User: My target is a 4Fe-4S Mo/W bis-MGD-type domain-containing protein from Bacillota.

Target sequence: MTKENIMKKDIVCIVCPRGCTIQVNYDKNGIISMEGSSCKRGDEYARAEILSPTRMITSSVKIDNAKYTVCPVKTGAPVSKSKIFDVMEEIYKVRIKAPVQQGDVIIKDVCGTGADIIATQTFETES

Starting minibinder: GPKELFLEMAYNLLDEDEYEEVKRTLKEKGLEEAMKVLANNVKNELPEVPDDEIDKKMEKFKKML

The two are predicted to dock like this:
Amino acid sequence: MTKENIMKKDIVCIVCPRGCTIQVNYDKNGIISMEGSSCKRGDEYARAEILSPTRMITSSVKIDNAKYTVCPVKTGAPVSKSKIFDVMEEIYKVRIKAPVQQGDVIIKDVCGTGADIIATQTFETES
Amino acid sequence: GPKELFLEMAYNLLDEDEYEEVKRTLKEKGLEEAMKVLANNVKNELPEVPDDEIDKKMEKFKKML
């Protein structure tokens, strides 16, 4: 009988000023169909968004000897959505000490993604 | 606390509409129900990842809270 393994998603293409809305039907095996695209680059963009979604991660790490107890961090580049659990787990393990400068690399090449975890705020030492 | 960590994970994993659903579920029905909603949305967002692999990651995340 029928299964609920077919998903639909509307992707707004950002490749050109037209901003086509592409309707993608897909399942665990991949893309079944795409509608609403008027160009090959739009098709490629929509396919990438479905099959290999990436995101910037924002989070915080524990910090000692600072006014606050957490230091905000982000990835320096987008990472695969499938890696977010692993990346967040590594972030949660980290404890640093002030001083910290905005832009400091907190974790280099996190989880082999090619992205660093960097501090987004400066903290001076405060014992 | 556990609720803040949960919302950070959800924020990074989900699109805006899905995140708001999970955030509302957490407030109205508690963490256990919100975890179920999160897991279901992640499975839909990552169809090429086996469901049992997502379940393993959710179990590990649950233990971190």

How does the binder sit?

Expert: Every structure and binding effect here is predicted, not measured. In the binder's first helix, Leu5, Met9 and Leu13 cover a target helix bearing Ile84, Phe85, Met88 and Tyr92, while binder Glu8 and Asn12 hydrogen-bond to a target strand. The binder's fourth helix also meets target Phe85 and pairs lysines with target Asp86 and Glu89. Binder Asp15, Glu45 and Asp51 form further salt bridges.

User: Is Leu5→Met tolerated without loss of affinity?

Expert: Yes, predicted affinity is about unchanged. Either side chain rests against target Tyr92, suggesting that both supply enough nonpolar surface. The starting design remains the current lead, on which variants are built.

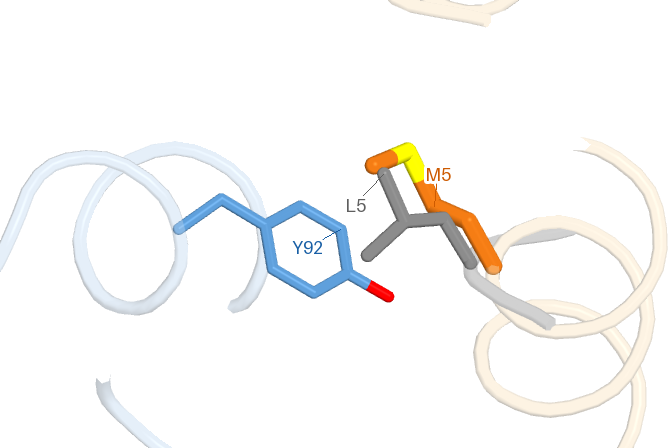
Leu5→Met beside target Tyr92, with the old side chain gray, the new one orange and the target blue. These views use one predicted model apiece and draw its polar contacts as dashes; the discussion ignores those that don't recur across predictions.

User: Hypothetically, would Leu5→Met + Glu8→Asn make binding worse or better?

Expert: Neither, as modelled. Binder Asn8 keeps glutamate's hydrogen bond to target Ser59 and touches target Met88, and both new residues hydrogen-bond to target Tyr92. The extra contacts bring no clear gain.

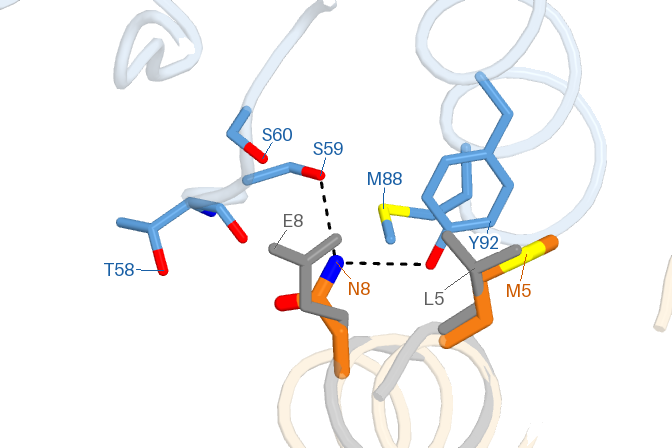
Leu5→Met + Glu8→Asn near target Ser59, Met88 and Tyr92.

User: Can you tell me whether Leu13→Val + Pro47→Phe damages the interface?

Expert: No, binding is expected to hold. The smaller valine still reaches target Ile84 and Phe85. In a binder loop, phenylalanine keeps proline's contact with target Lys28 and trades target Tyr26 for Asn29, Gly30 and Leu51.

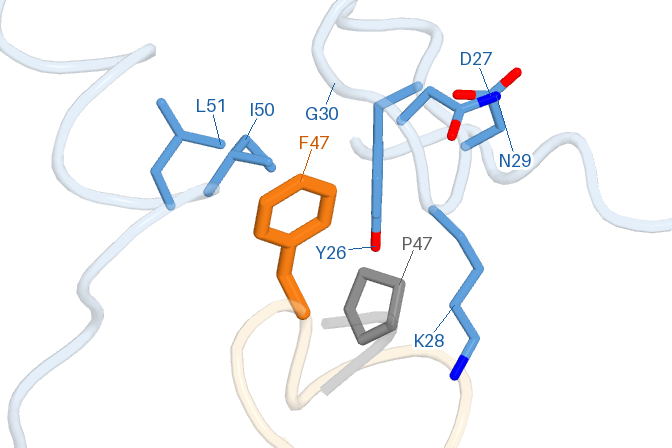
Pro47→Phe among target Tyr26, Lys28, Asn29, Gly30 and Leu51.

User: Say what Tyr11→Phe does to the interaction.

Expert: Nothing notable is predicted. Either ring on the binder's first helix only grazes target Thr58, so the hydroxyl seems dispensable.

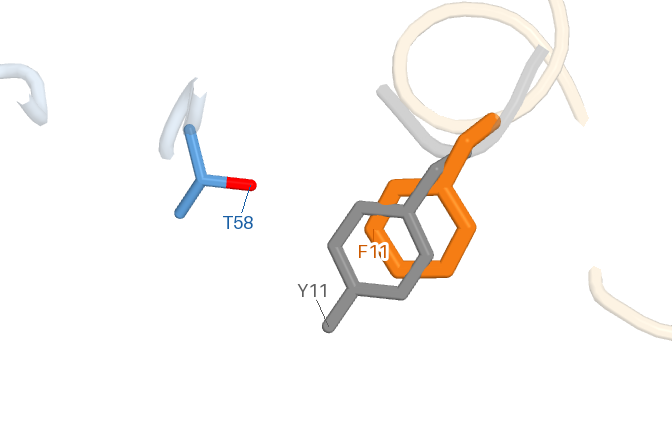
Tyr11→Phe beside target Thr58.

User: Explain briefly how Met58→Arg changes binding.

Expert: It sharply erodes predicted binding. Methionine in the binder's fourth helix lies against target Phe85, whereas arginine finds no lasting partner on the target. A charged group probably suits this hydrophobic spot poorly.

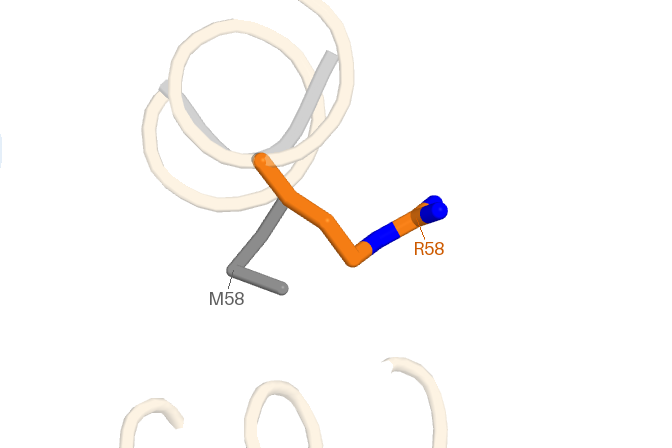
Met58→Arg, with the old binder laid onto the new pose.

User: Is the Asn12→Ser + Met64→Tyr variant going to bind worse?

Expert: Yes, far worse in the prediction. Serine touches target Ile84 but loses asparagine's contact with target Ile57 and its hydrogen bond to the target Thr58 backbone. Tyrosine keeps methionine's contacts with target Glu89 and Tyr92, adding a hydrogen bond to the former. Losing hold of the strand may matter, but neither mutation is isolated.

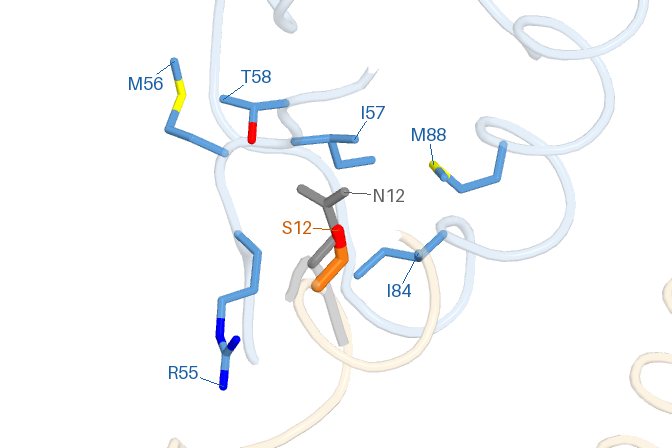
Asn12→Ser near target Ile57, Thr58 and Ile84.

User: Is Glu8→Lys + Asn12→Tyr tolerated without loss of affinity?

Expert: No, predicted affinity falls. Lysine touches target Met88 but gives up glutamate's hydrogen bond to target Ser59. Tyrosine keeps the contacts with target Ile57 and Thr58 and reaches Ile84, while binder Asp15 loses its salt bridge to target Arg55. Either the reversed charge or the added bulk could be responsible.

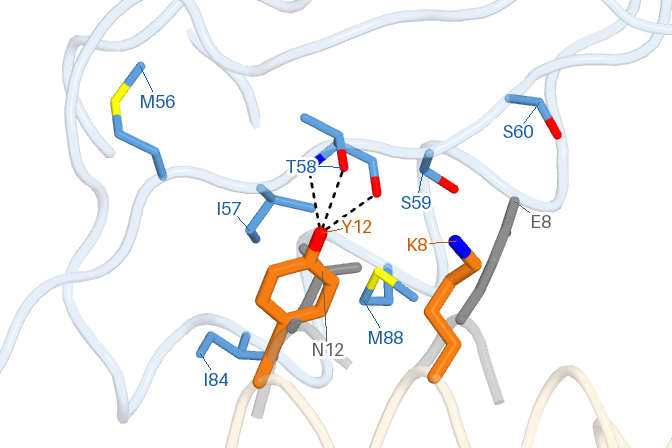
Glu8→Lys + Asn12→Tyr near target Ile57, Thr58, Ser59 and Met88.

User: Would Val42→Lys make binding worse or better?

Expert: Much worse, as modelled. Valine in the binder's third helix only brushes target Phe85. Lysine presses against that ring, and binder Glu45 loses its salt bridge to target Lys9. Partly burying a charge may cost more than the closer contact returns.

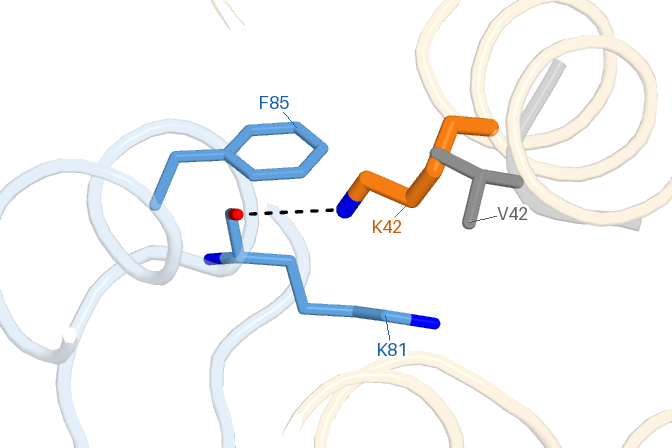
Val42→Lys beside target Lys81 and Phe85.

User: Can you tell me whether Asn12→Asp + Met64→Phe damages the interface?

Expert: Yes, predicted binding suffers greatly. Aspartate retains the contacts with target Ile57 and Thr58 and adds Met88, while phenylalanine keeps target Tyr92 but leaves Glu89. Charge beside nonpolar residues could be costly, as could a rigid ring replacing flexible methionine; the pair cannot separate these.

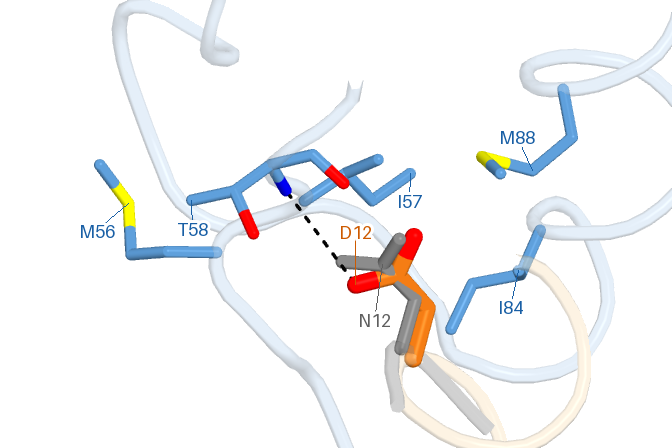
Asn12→Asp near target Ile57, Thr58 and Met88.

User: Say what Glu8→Asp + Lys60→Arg does to the interaction.

Expert: It tightens the predicted interaction, and this variant becomes the current lead. The shorter aspartate still hydrogen-bonds to target Ser59 and now also to Tyr92. Where lysine paired with target Glu89, arginine's broad charged group bridges both Asp86 and Glu89. Neither mutation can take sole credit, though earlier bonds to target Tyr92 brought no clear gain.

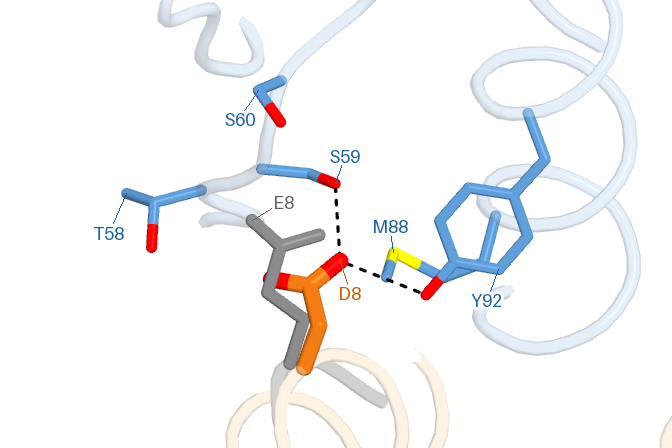
Glu8→Asp near target Ser59 and Tyr92.

User: Explain briefly how Met9→Ser + Pro47→Ala changes binding.

Expert: It severely erodes computed binding relative to the current lead. Methionine lay across target Phe85 and Met88, whereas small, polar serine scarcely reaches that helix. Alanine keeps target Lys28 but loses proline's contact with Tyr26. Lost hydrophobic contact at either site is a plausible cause.

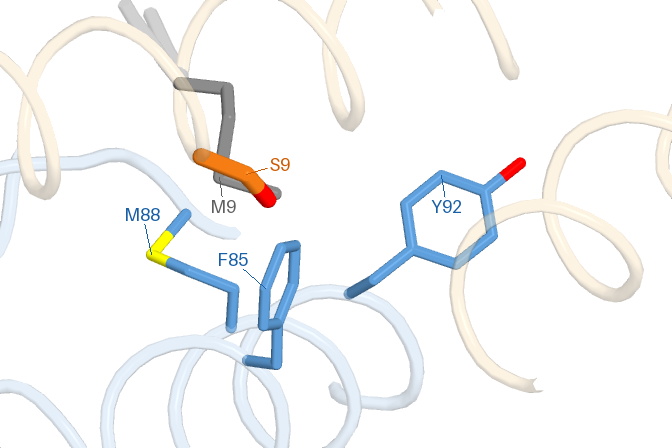
Met9→Ser near target Phe85, Met88 and Tyr92.

User: Is the Glu48→Tyr variant going to bind worse?

Expert: No, it is predicted to bind better, and becomes the current lead, retaining Asp8 and Arg60. Glutamate in this binder loop only skimmed target Leu51 and Ser82. Tyrosine settles against target Lys28, Gly30, Ile50 and Leu51 and hydrogen-bonds to the target Asp27 backbone. A ring with a polar tip appears to suit this partly nonpolar patch.

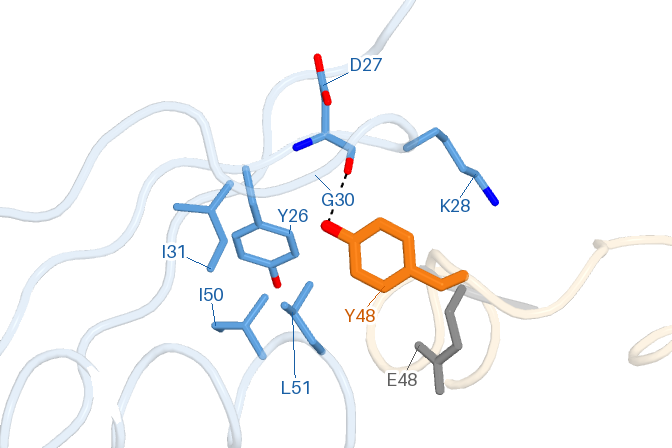
Glu48→Tyr among target Asp27, Lys28, Gly30, Ile50 and Leu51.

User: Is Met35→Leu tolerated without loss of affinity?

Expert: Yes, expected affinity is about the same. Neither residue at this third-helix position holds a contact with the target, and the current lead stays.

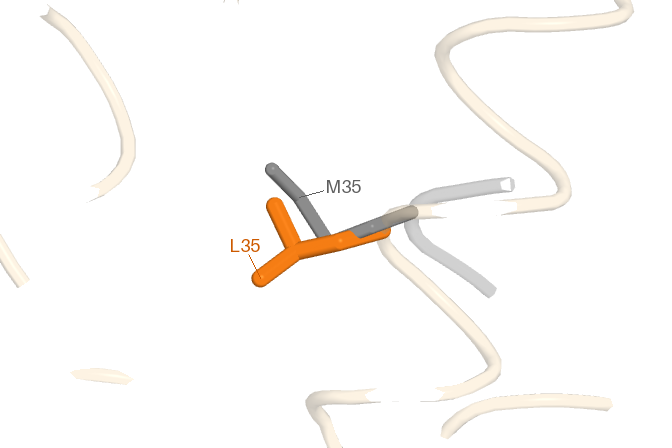
Met35→Leu in the binder, with no target residue close enough to draw.

User: Would Leu5→Met make the current lead worse or better?

Expert: Neither, by prediction. Methionine leans on target Tyr92 as leucine does, and an added hydrogen bond from its backbone makes little difference. Leucine stays.

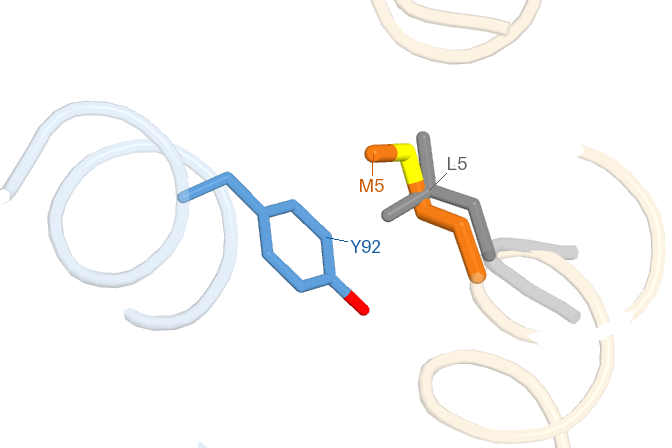
Leu5→Met beside target Tyr92.

User: Can you tell me whether Tyr11→Phe damages the current lead's interface?

Expert: No, modelled binding holds. Both rings again sit at the fringe, hardly meeting target Thr58, and tyrosine stays.

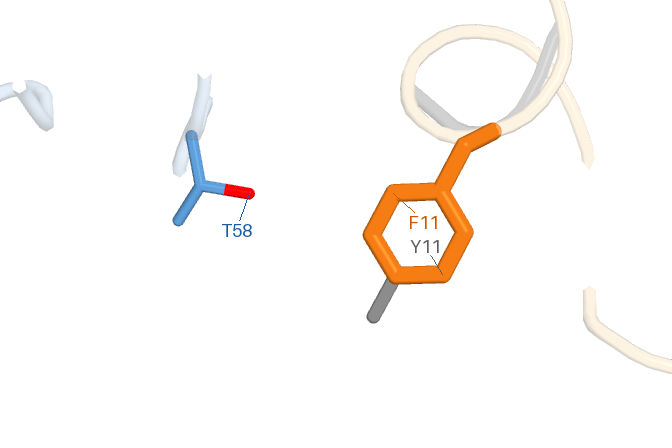
Tyr11→Phe near target Thr58.

User: Say what Leu5→Phe + Glu45→Pro does to the interaction.

Expert: It greatly loosens the predicted interaction. Phenylalanine keeps target Tyr92 and adds Met88, but binder Asp8 loses its hydrogen bond to that tyrosine. Proline removes glutamate's salt bridge to target Lys81 and, lacking a backbone amide hydrogen, may disturb the binder's third helix. Either mutation could contribute.

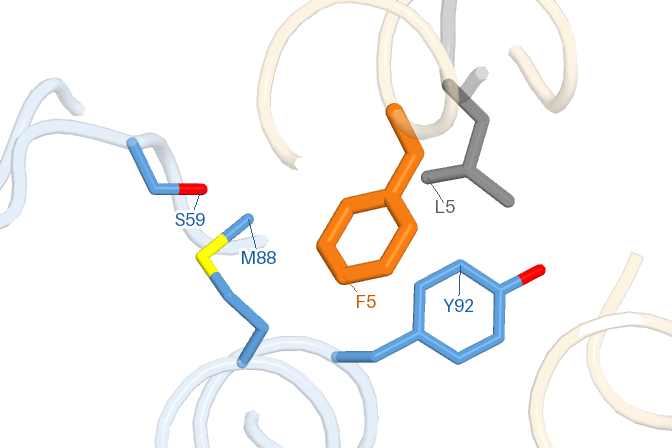
Leu5→Phe near target Ser59, Met88 and Tyr92.

User: Which design comes out best overall?

Expert: The one carrying Glu8→Asp + Glu48→Tyr + Lys60→Arg. It is predicted to bind far better than the starting design, with a confidently modelled interface.

Final sequence: GPKELFLDMAYNLLDEDEYEEVKRTLKEKGLEEAMKVLANNVKNELPYVPDDEIDKKMERFKKML

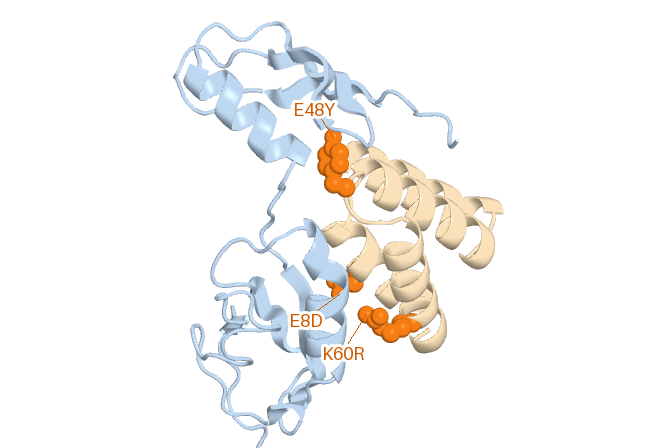
The final complex, with the target pale blue, the binder pale orange and side chains that differ from the start as orange spheres.

User: What does this target want from a binder?

Expert: The predictions favor nonpolar cover for target Ile84, Phe85, Met88 and Tyr92, supplied by binder Leu5, Met9, Leu13, Met58 and Met64. They also favor tyrosine at binder position 48, reaching target Ile50, Leu51 and the Asp27 backbone.

Among polar residues, they favor binder Asp8 and Arg60 together, the first hydrogen-bonding to target Ser59 and Tyr92, the second bridging target Asp86 and Glu89. Binder Asn12 against the target strand and Glu45 against target Lys81 look worth keeping, although their replacements come only in paired mutations.

Conservative swaps at binder positions 5, 11 and 35 change little. The predictions argue most directly against positive charge at binder positions 42 and 58, beside target Phe85. Paired mutations also suggest caution about shrinking binder Met9, putting a ring at position 64 or placing proline at position 45.